# Side-chain substitutions in a minibinder against a carboxymuconolactone decarboxylase-like domain

A binder at this site must cover nonpolar side chains interspersed with charged and amide groups, on a surface made partly of helices and partly of a polar C-terminal loop. The target is a carboxymuconolactone decarboxylase-like domain-containing protein from the Terrabacteria group, and the binder is a 94-residue miniprotein. All structures and binding changes here are computational predictions, not observations.

Target sequence: MKERINLYQTAPEAVKLMLQFEEYKNTTGFDPKLIELIKIRSSQINKCAYCLDMHTKDARAIGETEQRIYCLNAWRESPFYNDAERAALELTEAVTSISTNGVPNHVYEFVRKHFDEKQFVDLIVLINTINSWNRLAISVSNVPGQYKPVTQQ

Starting binder: GRLSAPGREFVEASRRLRSLDIARWVFKAFSLFLRSGGTEAAKRRMIRRLEERADELTDPEDARDRDALRALARGARGMSPAEIARVLKEQDLV

Predicted structure:
Amino acid sequence: MKERINLYQTAPEAVKLMLQFEEYKNTTGFDPKLIELIKIRSSQINKCAYCLDMHTKDARAIGETEQRIYCLNAWRESPFYNDAERAALELTEAVTSISTNGVPNHVYEFVRKHFDEKQFVDLIVLINTINSWNRLAISVSNVPGQYKPVTQQ
Amino acid sequence: GRLSAPGREFVEASRRLRSLDIARWVFKAFSLFLRSGGTEAAKRRMIRRLEERADELTDPEDARDRDALRALARGARGMSPAEIARVLKEQDLV
């Protein structure tokens, strides 16, 4: 398999903006495992293999378990996620597929039981960031497999 | 600001990166250095990461990125942690 376009060679300024957009996560105070669950879930919904390869590796590097990753696509039927994680996953699905039903009131209310107004916005920004990468990666046929996490020590 | 000789090597090496995966990796390594306090210890860890990542790139097709990663490590070694942090921010490498 070969990518259609080398994003970094073609549009390095766009890649830089996307990488800076990712850095928003560092202002949120969220558990890094939660952030990776959001990224993996959105990437499952959008079927982005490149992002799934990257973010499952990143999650494992920070101590996420295989079972929580394997079951994430069916998280509602699994006891592995706490209520805050379930709220974030509910929002991830709603925002990723936003044209289907928007963000229904019951989703908003569930998320607000666990996240204040700023944190609610923060979750949306994180979801938007991964969705944007999903769209870029899929559109240029980025090839999964080569990525290695930075934090290997 | 003016770049020292190791600072010029560092910035030029960053510009020579070719692969998206390596460019993203390098950005994350720079960000981690800053978030770790930009200390002498964080500098040593970043240099080690750069050198180890370069050593993993054994395919001849990856030679440009491998050489760039090694040049980044050399440049960083020649700079204080404060100079590295300044260069990263002023040259928009993070």

The binder's second helix supplies most of the initial contacts. Substitutions always refer to the binder, and each variant is built on and compared with the running best.

Variant 1. W25→F replaces a tryptophan on helix 2 that rests against target V150. Predicted affinity is higher, and the variant becomes the running best. F25 keeps the V150 contact, while binder L20 loses target Y8 and binder E56 loses its salt bridge to target K148. The smaller ring may fit the loop more easily, although the contacts do not explain the gain.

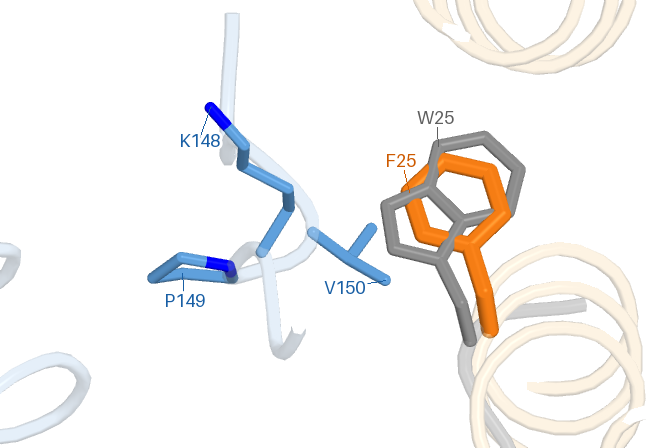
W25→F is shown with target K148, P149 and V150, with the old side chain gray, the new one orange and target residues blue. Only one of the repeated predictions is pictured each time, with dashes for its possible hydrogen bonds; the text follows the consensus of the predictions, so the two can differ.

Variant 2. D21→S/R49→N changes an aspartate that touches and hydrogen-bonds to target Y50, and a helix 3 arginine bonded to the backbone of target T151. The result is expected to be a stronger binder, and both substitutions are carried forward. Both hydrogen bonds persist, S21 now lies against target Q146 and Y147, and N49 against T151. Binder S19 and I22 also engage Q146. Smaller, neutral side chains may let the loop settle closer, but their contributions cannot be separated.

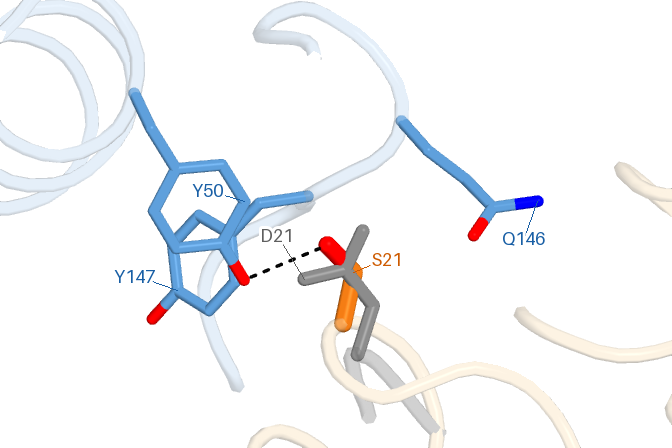
D21→S is shown with target Y50, Q146 and Y147.

Variant 3. L17→K/N49→L/L93→S alters a loop residue whose backbone bonds to target Q9, the asparagine bonded to target T151, and a leucine grazing target K16. Predicted affinity is far lower. K17 touches Q9 without the bond, L49 meets target V150 instead, and S93 has no stable partner. Leucine's side chain cannot hydrogen-bond, so losing the T151 bond is one plausible cause.

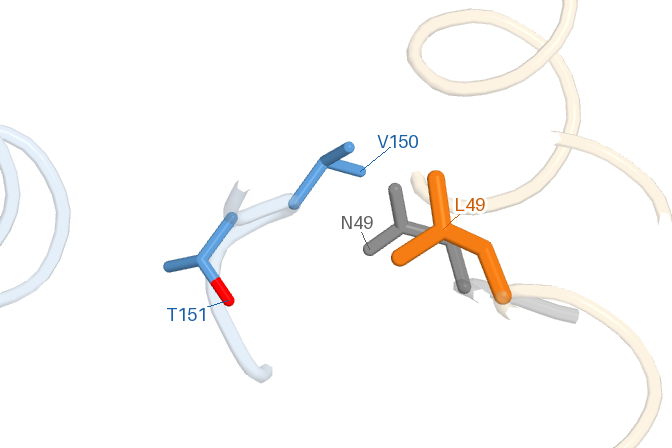
N49→L is shown with target V150 and T151.

Variant 4. In R18→N/I22→S, the original arginine lies along target Q9 and bonds through its backbone to target N6 and Q9, while the isoleucine contacts target Q146. The pair is predicted to be damaging. N18 keeps the backbone bonds and adds a bond to N6, but S22 disengages, binder S19 and S21 lose Q146, and S21 no longer bonds to target Y50. This local loosening probably outweighs the added bond.

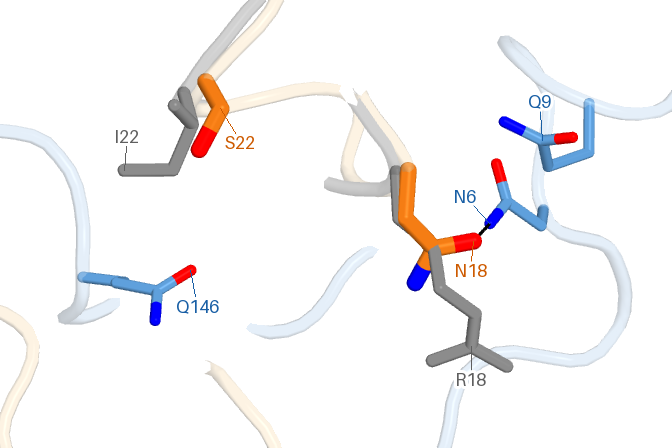
R18→N/I22→S is shown with target N6, Q9 and Q146.

Variant 5. L20→F/N49→Q enlarges the leucine nestled among target L7, Y8, V15 and Y50 and lengthens the asparagine at target T151. A much weaker binder is expected. F20 exchanges L7 for target W133, Q49 loses the T151 bond, and binder S21 parts from Y50 and the target loop. The ring may displace the start of helix 2, though the longer amide could also be responsible.

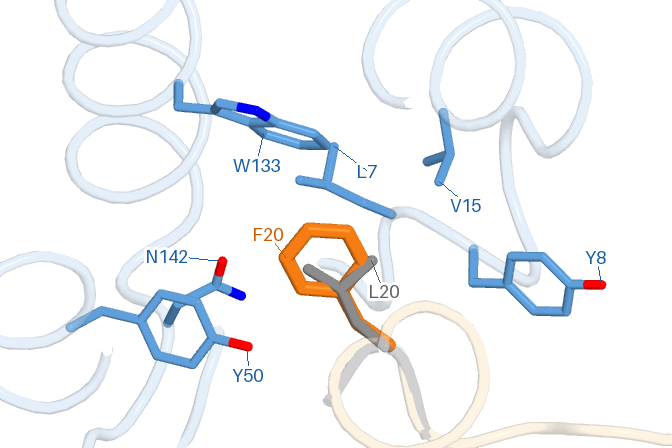
L20→F is shown with target L7, Y8, V15, Y50, W133 and N142.

Variant 6. R18→E/F27→Y reverses the charge beside target N6 and Q9 and adds a hydroxyl to the ring covering target L19, Q20 and E23. Predicted affinity is about the same, so the running best stands. E18 keeps only the backbone bond to N6, and Y27 retains L19 and E23. Neither the positive charge at 18 nor the Q20 contact appears essential.

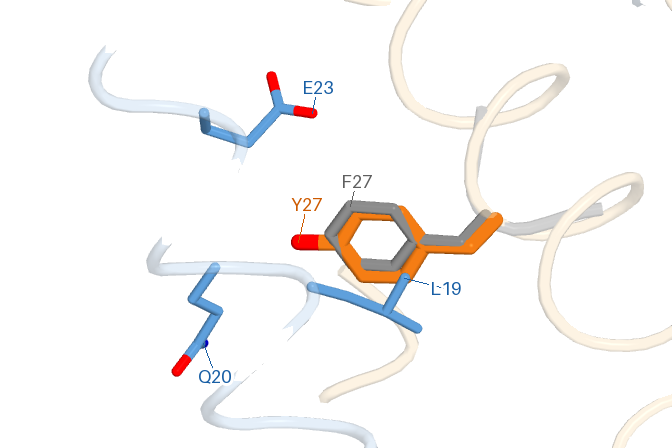
F27→Y is shown with target L19, Q20 and E23.

Variant 7. S31→G/R35→K replaces a serine hydrogen-bonded to target E23 and an arginine lying against target N26. This variant is expected to bind more weakly. Neither new residue holds a contact, and binder F27 loses target Q20 and E23. Glycine lacks the hydroxyl and tends to destabilize helices, so this end of helix 2 may be less firmly anchored.

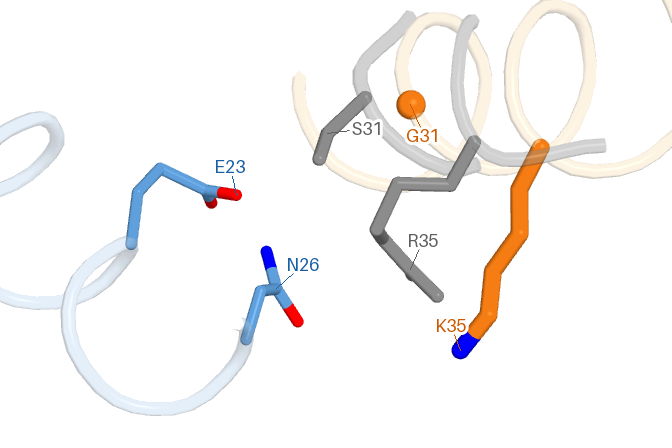
S31→G/R35→K is shown with target E23 and N26.

Variant 8. I22→V/S31→V/N49→K changes the residues that meet target Q146, E23 and T151, respectively. The combination is predicted to be severely damaging. V22 loses its contact, V31 touches E23 without bonding, and the bonds from binder S19 and S21 to target Q146 and Y50 disappear. K49 bonds to the backbone of target T151 and Q153, so keeping the T151 bond does not seem sufficient to offset losses along helix 2.

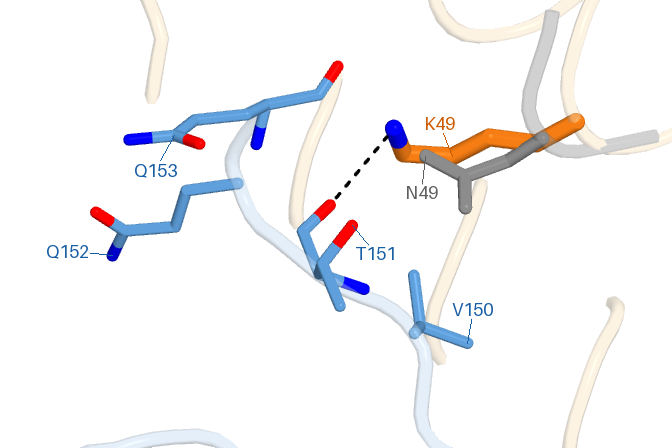
N49→K is shown with target V150, T151, Q152 and Q153.

Variant 9. L88→I affects a helix 5 residue with no lasting target contact. It is predicted to be tolerated, without gain, and is not kept. I88 also stays clear of the target. Binder D92 loses its salt bridge to target K16, which suggests that this pairing contributes little.

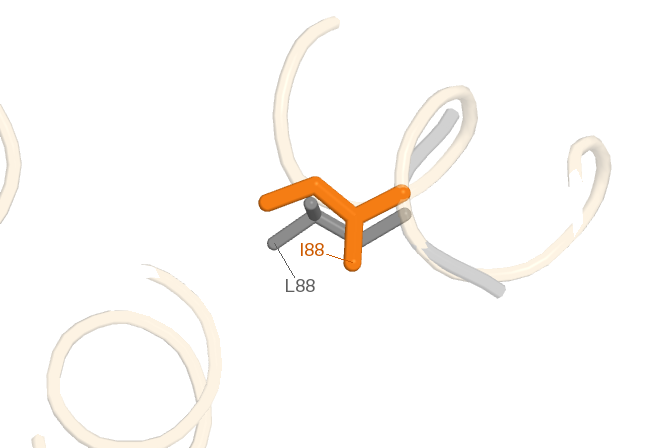
L88→I is shown with no target residue close enough to draw.

Variant 10. D62→N neutralizes a loop aspartate hydrogen-bonded to target Q146. Predicted affinity is essentially unchanged, and the running best remains. N62 makes the same bond, which apparently needs a polar group but no charge.

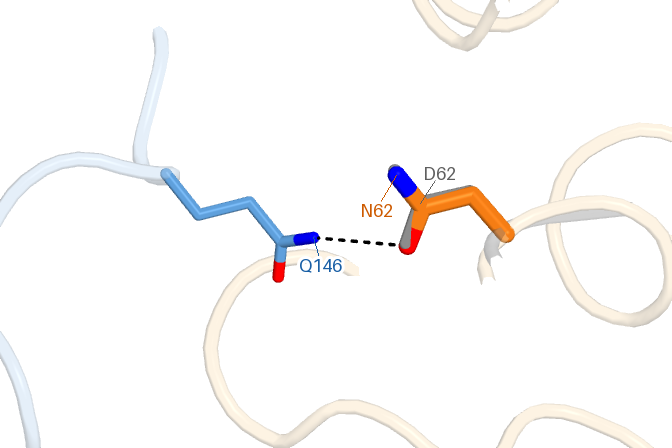
D62→N is shown with target Q146.

Variant 11. F30→M replaces a helix 2 ring that has no persistent partner on the target. Binding is expected to be about as strong, and the substitution is set aside. M30 likewise makes no stable contact. Binder A29 gains target V150 while binder R18 loses its bond to target Q9, with no evident net effect.

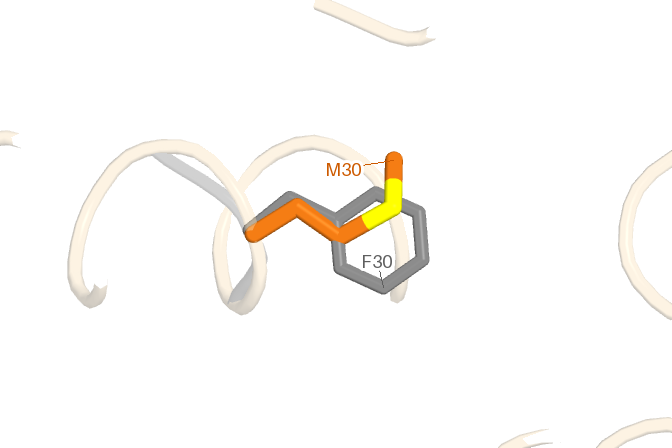
F30→M is shown with no target residue near enough to appear.

Variant 12. S19→H/L20→Y/F25→S changes the serine bonded to target Q146, the leucine among target L7, Y8, V15 and Y50, and the ring on target P149 and V150. Predicted affinity falls sharply. H19 loses its bond, and S25 only skims the target loop. Y20 keeps leucine's partners and adds target N142. The lost bond and nonpolar cover are likely causes, and crowding at 20 may contribute.

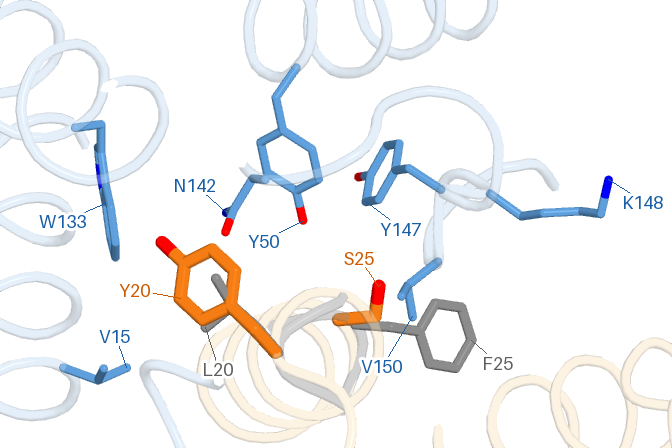
L20→Y/F25→S is shown with target V15, Y50, W133, N142, Y147, K148 and V150.

Variant 13. F27→H/D92→E alters the ring over target L19, Q20 and E23 and an aspartate that pairs with target K16 through both charge and backbone. The variant is predicted to be tolerated but no better, and is not adopted. H27 retains L19 and E23, and E92 keeps the salt bridge without the backbone bond. As with tyrosine, a more polar ring seems adequate at 27.

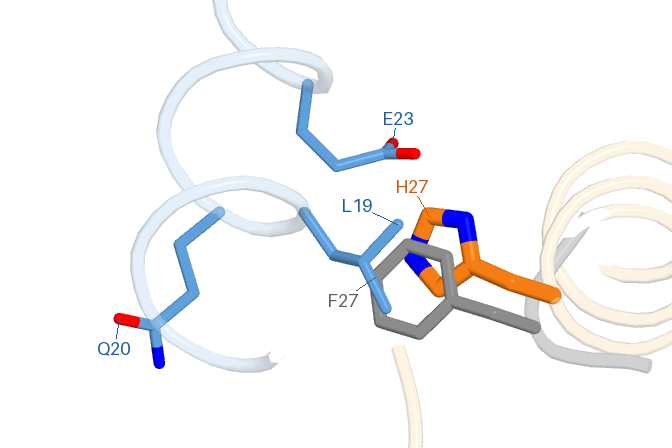
F27→H is shown with target L19, Q20 and E23.

Variant 14. L17→V/S21→T/R53→K changes the residue backbone-bonded to target Q9, the serine at target Y50, Q146 and Y147, and an arginine that bonds to the Q146 backbone and touches target K148. Predicted affinity is lower. V17 trades the Q9 bond for contact with target Y8. T21 and K53 keep their hydrogen bonds but lose packing against Q146 and K148, respectively. Binder L20, I22 and F25 also shed contacts, perhaps because threonine's extra methyl hinders close approach.

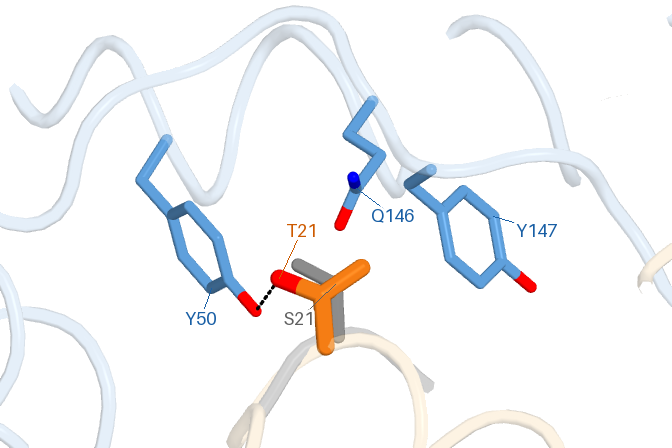
S21→T is shown with target Y50, Q146 and Y147.

Variant 15. R18→Y/R24→I/D62→N replaces the arginine at target N6 and Q9, the aspartate bonded to target Q146, and an arginine that lies against target L19, M54 and W133 while forming a salt bridge with target E22. The combination is predicted to be advantageous and becomes the running best. Y18 and N62 preserve the earlier contacts, while I24 keeps L19 and M54 but gives up W133 and E22. Because D62→N alone is neutral, the gain probably comes from 18, 24 or both. Isoleucine may cover the nonpolar patch without the cost of partly burying a charge.

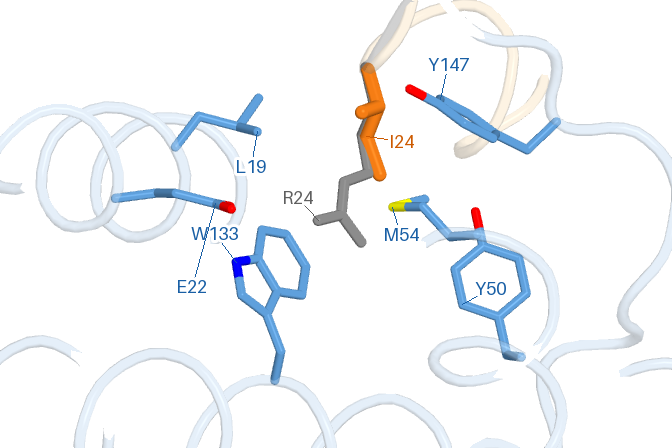
R24→I is shown with target L19, E22, Y50, M54, W133 and Y147.

Variant 15 is the best design overall, carrying R18→Y/D21→S/R24→I/W25→F/R49→N/D62→N. It is expected to be a much stronger binder than the starting design, and its interface is modelled with confidence.

Final binder: GRLSAPGREFVEASRRLYSLSIAIFVFKAFSLFLRSGGTEAAKRRMIRNLEERADELTDPENARDRDALRALARGARGMSPAEIARVLKEQDLV

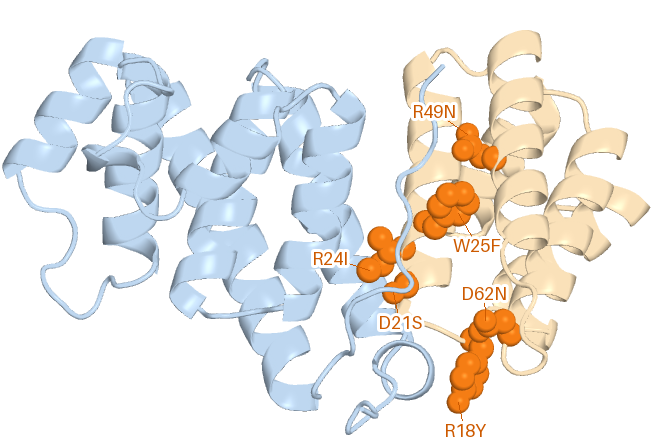
The final complex shows the target in pale blue, the binder in pale orange and side chains that differ from the start as orange spheres.

Against this target, the predictions favor moderately sized nonpolar side chains along helix 2: leucine at binder position 20 among target L7, Y8, V15 and Y50, isoleucine at 22 against Q146, isoleucine at 24 on L19 and M54, and phenylalanine at 25 on P149 and V150. Position 27 accepts several rings over target L19 and E23, and position 18, which bonds through its backbone, accepts varied side chains.

Around these, the predictions favor compact polar residues: binder S19, S21, S31 and N49, bonded to target Q146, Y50, E23 and the T151 backbone, respectively. Binder K28 retains a salt bridge to target D58, though its value is untested. Changes best avoided are aromatic rings at 20, shrinking 22, a very small residue at 25, removing the hydroxyl at 31, and replacing L17 or N49. Each occurs only alongside other substitutions, so these cautions rest on the predicted behavior of combinations.